# Tuning a minibinder against a bacterial glyoxalase, swap by swap

The surface this binder covers is a patchwork of helix, loop and strand on a glyoxalase from Alphaproteobacteria. It includes a helical phenylalanine, isoleucine and proline side chains in loops, and a tyrosine with aspartates nearby. The 64-residue minibinder meets it mainly through its N-terminal loop and its first and third helices.

Target sequence: MKLTLHHVNLATDRVGEMAVFYRDVLGLEVPECDVPVLEKERGYSGDVAFVTDGRIQTHLARRDPQAGFRAGQIVNPVASGHIAYRTDDIATFRAHLEAQGIPYSDWGNRAVAGWHQIFFYDPDDNVIEVHQKADGAP

Starting binder: GIRPTERQIAIVRDDIRHWARDNPALMEAYFREHGVAAGPAGEDAYVDFLLDQHLRKFYAQFER

Predicted complex (target, then binder):
């Protein structure tokens, strides 16, 4: 269940303006491949812009304070954004959180097609994502 | 079980309040159905009603 940093999610009310800033001021690129496929009918329908430095993605996501409630989950990943790690063994990681007594929200593939995402809080209530990507999914 | 902290519950409650304020027709229907007066106390009652149901669904996920 080794974790690698995959993306940072920044919640914003100004997705388009943010995308321009990250491209023009920071020089980040629009990814041509490995772009996550959003599921917009299962709890979160906001726009997301993606930029990358070639190794890590930044997800510029429309802020939605209600997404957790609509999805039936206690952790809302697009209220204040989050940091996300990828694993090759989400089941083992999930069991590890349970053994530690850490509450988490299991979003499954409801937000990103082909991913299994879970969200939880660190001790200062920053939101952390851990996900596993299915082979062949972006 | 696994339980959110008081601070995490407060975060969830705040999210629910945003939803309630964006759905005023549903909140007014709650007031009519339960005989609750509109206003800050009525909103709090609606939010508490939604929070209780939301947490029950969350806890049920770990009961299996």
């Amino acid at each position: 269940m080794k974790l690698t940093l995959h993306h940072v999610n920044l919640a914003t009310d100004r997705v388009g303006e943010m995308a321009v800033f990250y491209r023009d001021v920071l020089g980040l690129e629009v990814p041509e491949c490995d772009v996550p496929v959003l599921e917009k009918e299962r709890g979160y329908s906001g726009d997301v812009a993606f930029v990358t430095d070639g190794r890590i993605q930044t997800h510029l996501a429309r802020r939605d304070p209600q997404a957790g409630f609509r999805a039936g989950q206690i952790v809302n990943p697009v209220a204040s954004g989050h940091i996300a790690y990828r694993t090759d063994d989400i089941a083992t990681f999930r069991a590890h959180l349970e053994a530690q007594g850490i509450p988490y929200s299991d979003w499954g593939n409801r937000a990103v097609a082909g991913w299994h995402q879970i969200f939880f809080y660190d001790p200062d209530d920053n939101v952390i994502e851990v996900h596993q990507k299915a082979d062949g999914a972006p | 079980g696994i339980r959110p902290t008081e601070r995490q519950i407060a975060i969830v409650r705040d999210d629910i309040r945003h939803w309630a304020r964006d759905n005023p027709a549903l909140m007014e229907a709650y007031f009519r159905e339960h005989g609750v007066a509109a206003g800050p106390a009525g909103e709090d009652a609606y939010v508490d009603f939604l929070l209780d149901q939301h947490l029950r669904k969350f806890y049920a996920q770990f009961e299996r």

All structures and binding effects here are computed, and would need experiments to confirm them. Each candidate is built on the current lead, the best design so far, and compared with it.

## Q61N

After Q61N, the binder likely binds more loosely. Binder Q61, in helix 3, only grazes the target's G72 and Q73, yet shortening it by one methylene leaves the model without a reliable binding pose. Such light contacts do not explain the loss.

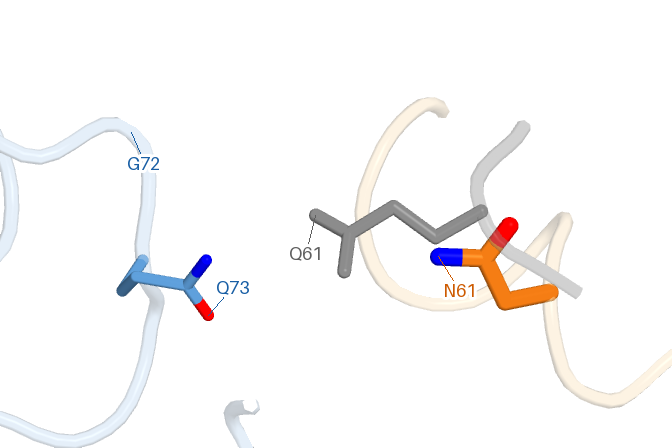
Q61N beside target G72 and Q73, with the old side chain gray, the new one orange and target residues blue. In every panel, a dashed line is a polar contact in that particular model; a bond that most other predictions lack is treated as absent in the text.

## I16L

I16L is a probable impairment. Binder I16, in helix 1, rests against the target's F69, and with leucine the complex is no longer confidently placed. The two side chains are equally large and similarly greasy, so the position of the branch may be what matters.

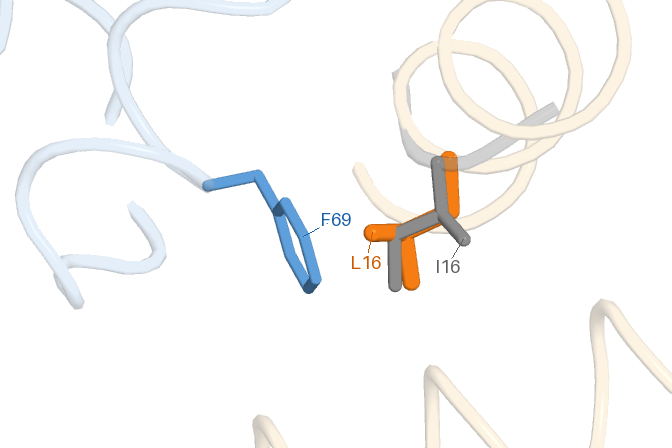
I16L next to target F69.

## R3M + L50A

Under R3M + L50A, predicted affinity drops. The binder's loop residue R3 only brushes target P103, while L50 in helix 3 lies against target F69. No dependable pose emerges for the pair. Losing leucine's cover over the aromatic ring is a plausible cause, but neither swap is tested alone.

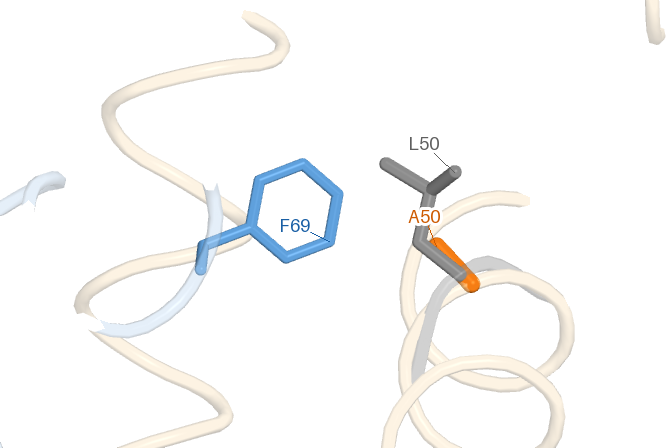
L50A next to target F69.

## H54L

H54L favorably shifts predicted binding and becomes the current lead. Binder H54, in helix 3, contacts target F69, G72 and Q73 and hydrogen-bonds to the Q73 backbone. Leucine gives up that bond and F69, keeps G72 and Q73, and reaches target I74. Nonpolar packing against the isoleucine seems worth more here than the polar link.

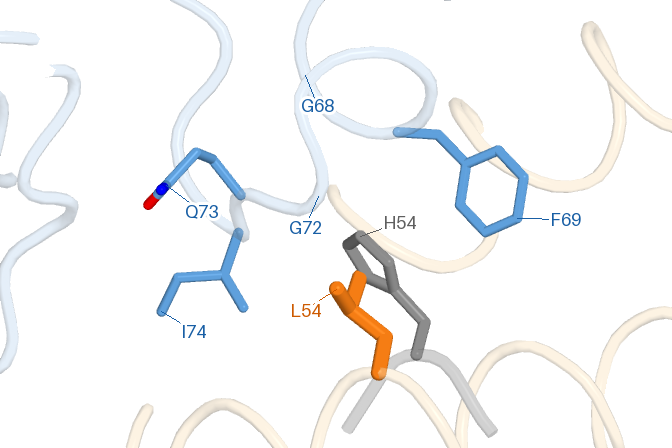
H54L among target G68, F69, G72, Q73 and I74.

## Q8N + I16V

After Q8N + I16V, the binder is expected to hold on less tightly. Both swaps shorten helix 1 side chains. N8 still touches target Y121 but loses glutamine's hydrogen bond to target D125, and V16 hardly reaches target F69. Binder K57 picks up target G72, apparently without compensating. Either loss of reach could be responsible.

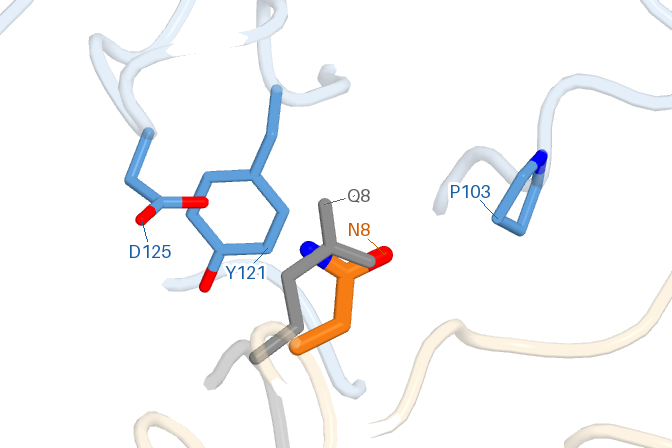
Q8N near target P103, Y121 and D125.

## P4L

P4L is a probable large improvement, and the current lead now carries P4L + H54L. In the preceding lead, binder P4 only skims target I74 and P103 from the N-terminal loop. Leucine settles against both and extends to target Y121.

Helix 3 gains too: binder L55 meets target I74, and binder F58 adds target Y104 and S105. The likely reading is that leucine fills a hydrophobic gap and helps the neighboring helix seat itself.

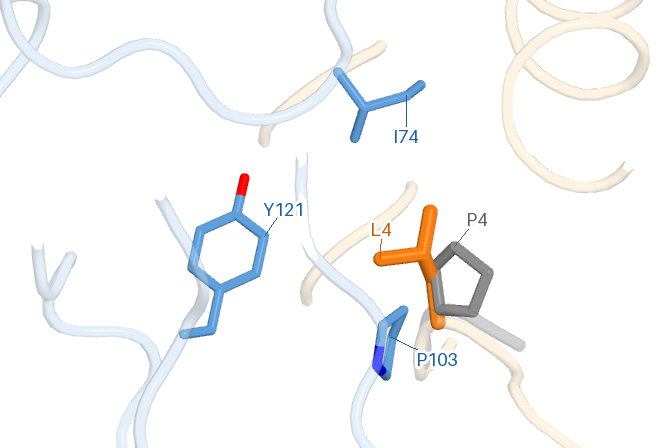
P4L with target I74, P103 and Y121.

## L4M

Under L4M, computed affinity moves downward. Methionine touches the same target residues as leucine, namely I74, P103 and Y121, so the contacts alone do not account for the drop. Its flexible, unbranched chain may fill the space less snugly or cost more to hold still.

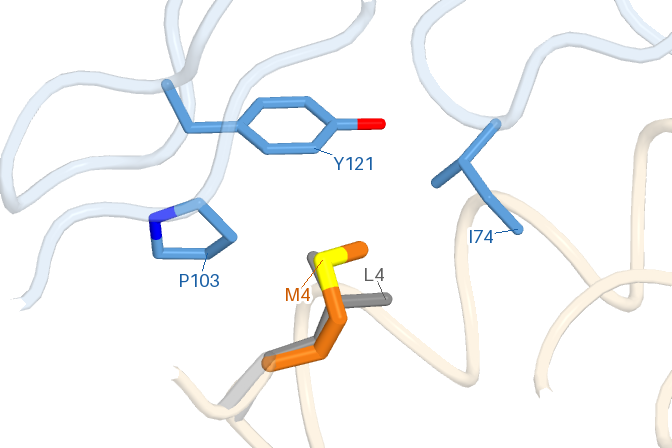
L4M with target I74, P103 and Y121.

## R7K + W19M

R7K + W19M, placed in the current lead, weakens predicted binding. Binder R7 forms a salt bridge with target D125, which lysine scarcely touches. Farther along helix 1, M19 keeps tryptophan's partners, target Q66 and F69, but offers them less surface. Binder D15 also leaves target P65. The cost cannot be assigned to either swap.

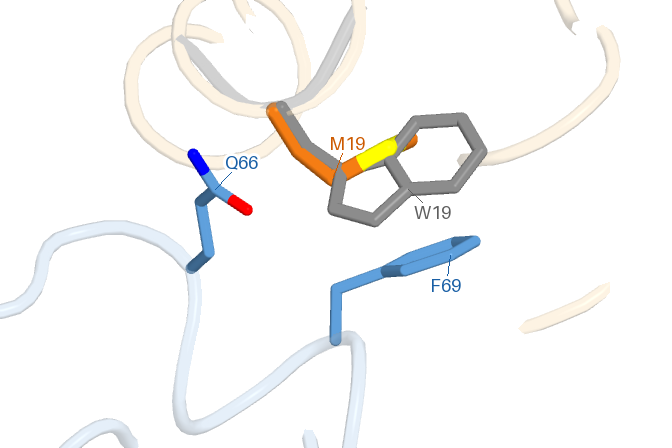
W19M against target Q66 and F69.

## V12T

After V12T, the binder likely binds as before, so the swap is not kept. Binder V12, in helix 1, sits against target I74, while the similarly shaped but more polar threonine only grazes it. Binder I11 trades target D125 for Y121, which binder L4 stops touching. These changes appear either minor or mutually offsetting.

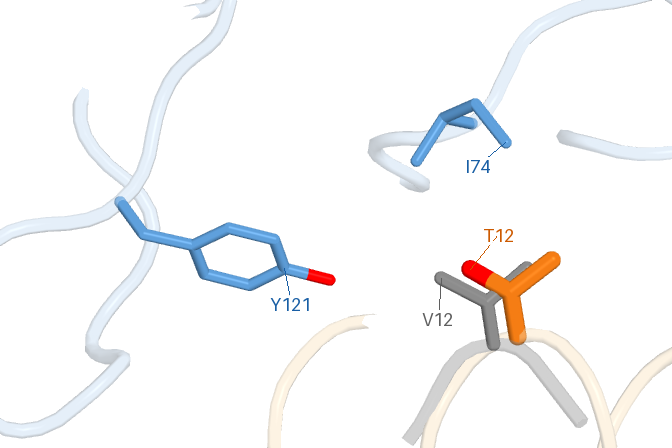
V12T near target I74 and Y121.

## R64H

R64H is a probable wash and is left behind. The binder's C-terminal R64 makes a salt bridge with target E98, whereas histidine makes only glancing contact. An ion pair at a chain end may contribute little because water competes for both charges.

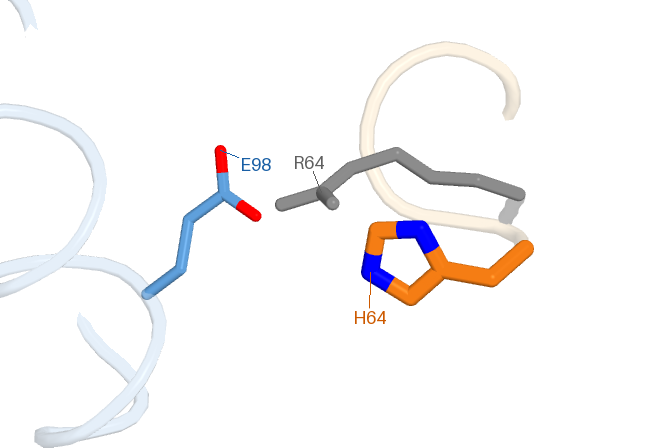
R64H beside target E98.

## G1Q

Under G1Q, predicted affinity holds steady, and the current lead keeps glycine. Either residue at the binder's N-terminus just brushes target G101. The hydrogen bond from binder Q61 to the target's Y104 backbone disappears, which suggests that this bond is dispensable.

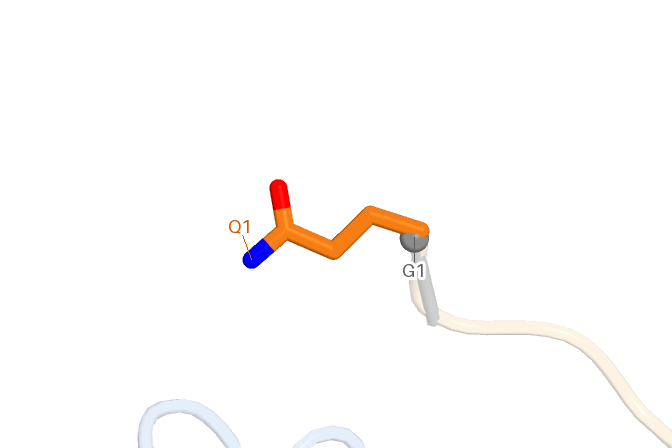
G1Q, with no target residue close enough to draw.

## L4E + L54Y

L4E + L54Y shifts predicted binding sharply for the worse. Both binder leucines contact target I74, with L4 also covering P103 and Y121, and L54 covering G72 and Q73. The candidate has no trustworthy pose. A charge in a greasy site and a bulky ring against the target loop could each be disruptive, and this pairing cannot separate them.

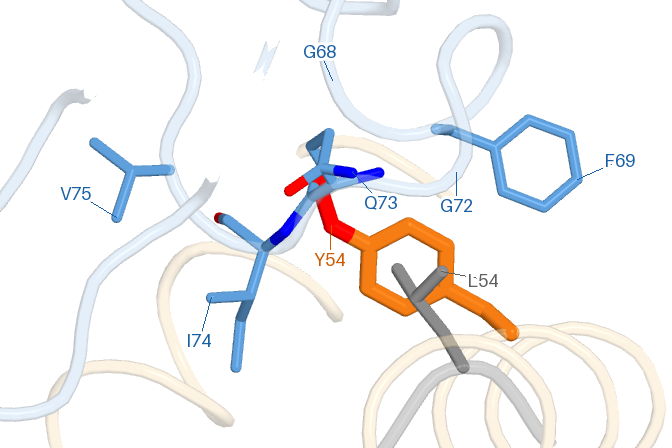
L54Y among target G68, F69, G72, Q73, I74 and V75.

## L4S

After L4S, the binder likely binds far more loosely. Serine hardly touches target I74 and P103 and misses Y121. Binder L55 also loses target I74, and binder Q61 loses its bond to the target's Y104 backbone. Together with the proline and methionine results, this suggests position 4 needs both nonpolar bulk and a suitable shape.

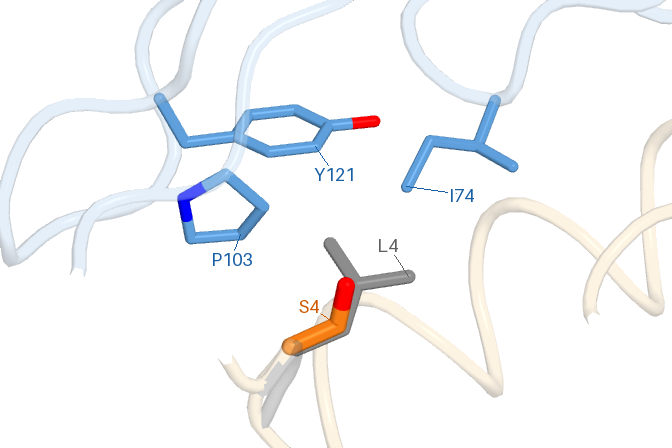
L4S with target I74, P103 and Y121.

## I2D + I11K

I2D + I11K is a probable severe impairment. Binder I2 spans target E98, G101 and P103, but aspartate retains only G101 and brings a negative charge near E98. In helix 1, K11 keeps isoleucine's contact with target D125 and adds Y121, while binder D15 gains a hydrogen bond to target N76.

Helix 3 loses ground, however: binder L54, L55 and F58 let go of target Q73, I74 and S105, respectively. Replacing hydrophobic side chains with charges may unsettle the whole fit, though each swap's share is unknown.

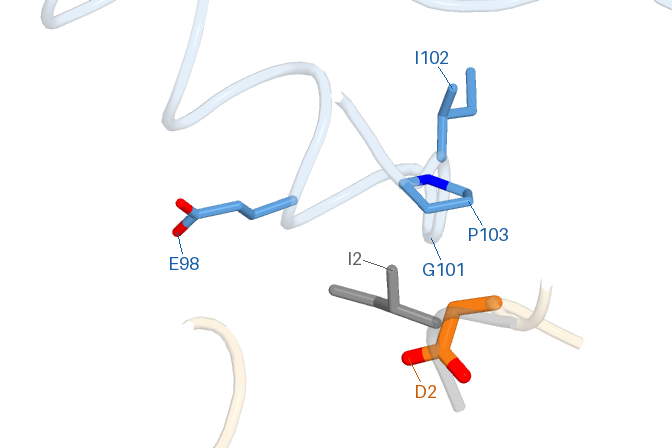
I2D beside target E98, G101, I102 and P103.

## V12A + Q53P

Under V12A + Q53P, predicted affinity rises, and both swaps join the current lead. Binder A12 still contacts target I74, as valine does. Position 53, in helix 3, has no consistent target contact as either glutamine or proline. Target Y121 exchanges binder L4 for I11.

That same exchange accompanies the neutral V12T, so the contacts do not explain the gain. Alanine might allow a closer approach, or proline might reshape helix 3, but neither can take the credit alone.

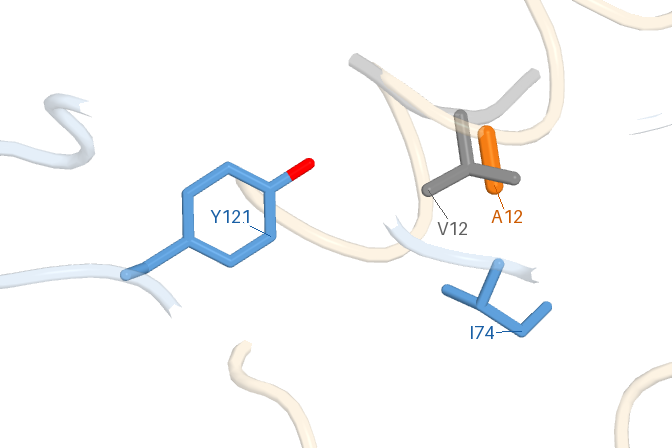
V12A near target I74 and Y121.

## I2E

I2E, introduced into the current lead, shifts predicted binding unfavorably. Glutamate keeps isoleucine's contacts with target G101 and P103 but loses E98. Repulsion between the two carboxylates, along with poorer nonpolar cover for the proline, would fit both this result and the earlier candidate containing I2D.

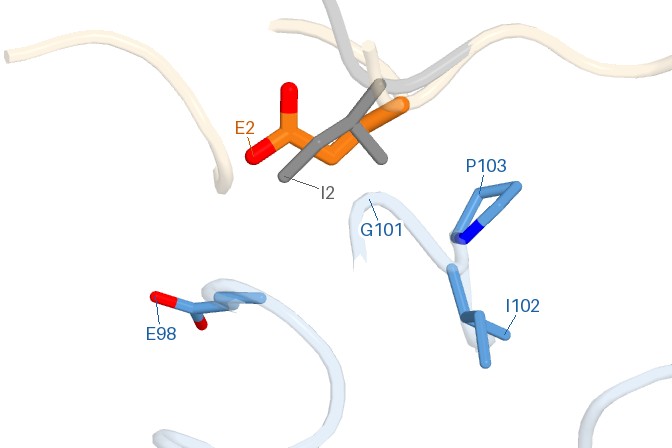
I2E beside target E98, G101, I102 and P103.

## R7N

After R7N, the binder likely binds about as well, and the current lead keeps arginine. Asparagine replaces the packing and salt bridge at target D125 with a hydrogen bond. Positive charge therefore looks optional at binder position 7, and a neutral polar partner may be enough.

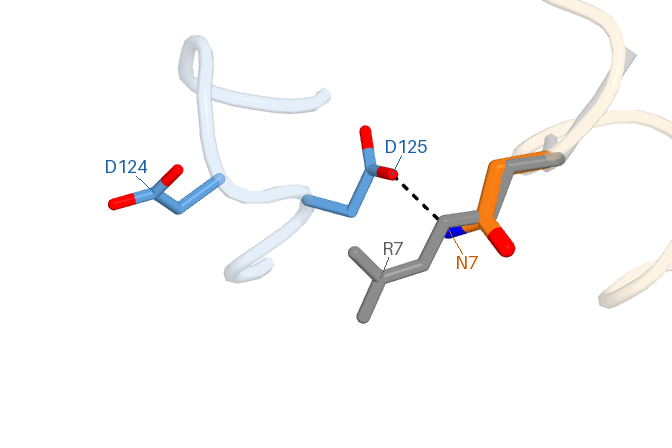
R7N near target D124 and D125.

## R3L

R3L is probably neutral for binding and is not adopted. Arginine brushes target P103, and leucine is similarly peripheral to target G101 and P103. This tolerance hints that L50A drives the earlier loss with R3M, although methionine itself remains untested alone.

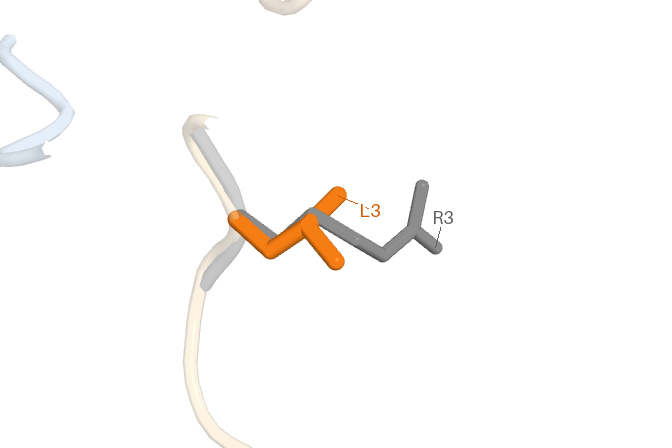
R3L, with no target residue near enough to be shown.

## I16A + W19Y

Under I16A + W19Y, modelled affinity falls. Binder A16 loses isoleucine's hold on target F69, while Y19 keeps tryptophan's contacts with target Q66 and F69 using a smaller ring. Binder D15 loses target P65, as it does in the candidate containing W19M. Thinner cover around F69 is a reasonable explanation, with the two swaps unresolved.

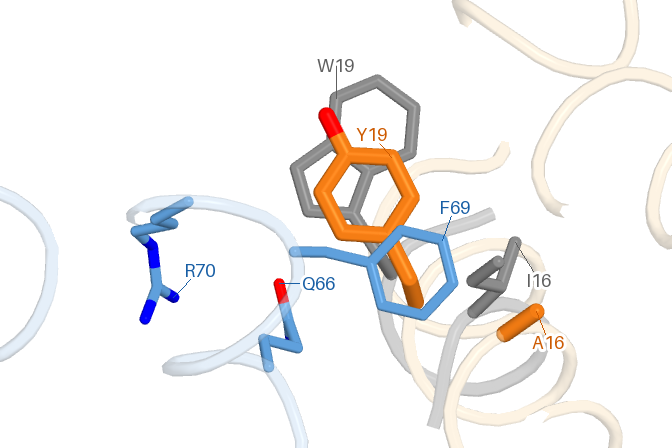
I16A + W19Y beside target Q66, F69 and R70.

## The resulting design and what the target wants

The best design overall carries P4L + V12A + Q53P + H54L. It has a confidently modelled interface and is predicted to bind far better than the starting binder.

Final binder: GIRLTERQIAIARDDIRHWARDNPALMEAYFREHGVAAGPAGEDAYVDFLLDPLLRKFYAQFER

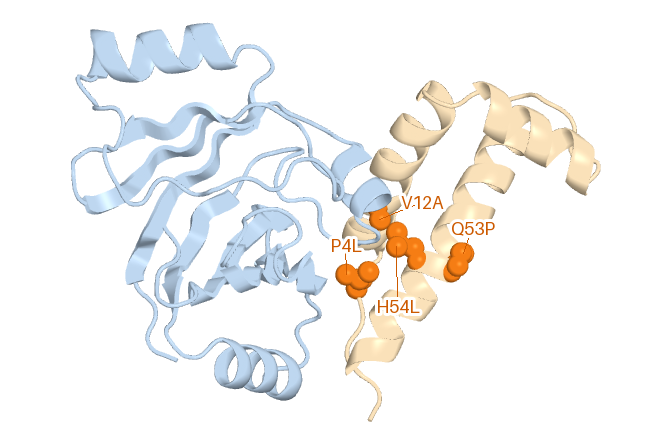
The whole complex, with the target pale blue, the binder pale orange and side chains that differ from the start as orange spheres.

Above all, the predictions favor hydrophobic packing around target I74 and P103. Binder L4 and F58 contact both, A12, L54 and L55 add cover on I74, and I2 and F62 add cover on P103. Leucine is the best residue tried at binder positions 4 and 54. Alanine at 12 and proline at 53 are supported only as a pair.

Target F69 anchors a second patch, covered by binder I16, W19 and L50. The predictions favor keeping these large nonpolar side chains. Even leucine falls short at 16, while the evidence for 19 and 50 comes from combined swaps.

At the polar edges, binder R7 and Q8 engage target D125, and binder D22 hydrogen-bonds to target Q66. Position 7 accepts asparagine, and positions 1, 3 and 64 tolerate the single swaps tried. Q61 is best left as glutamine, for reasons the contacts leave unclear.

The predictions argue against acidic residues at binder position 2, small or polar residues at position 4, and trimming the side chains around target F69.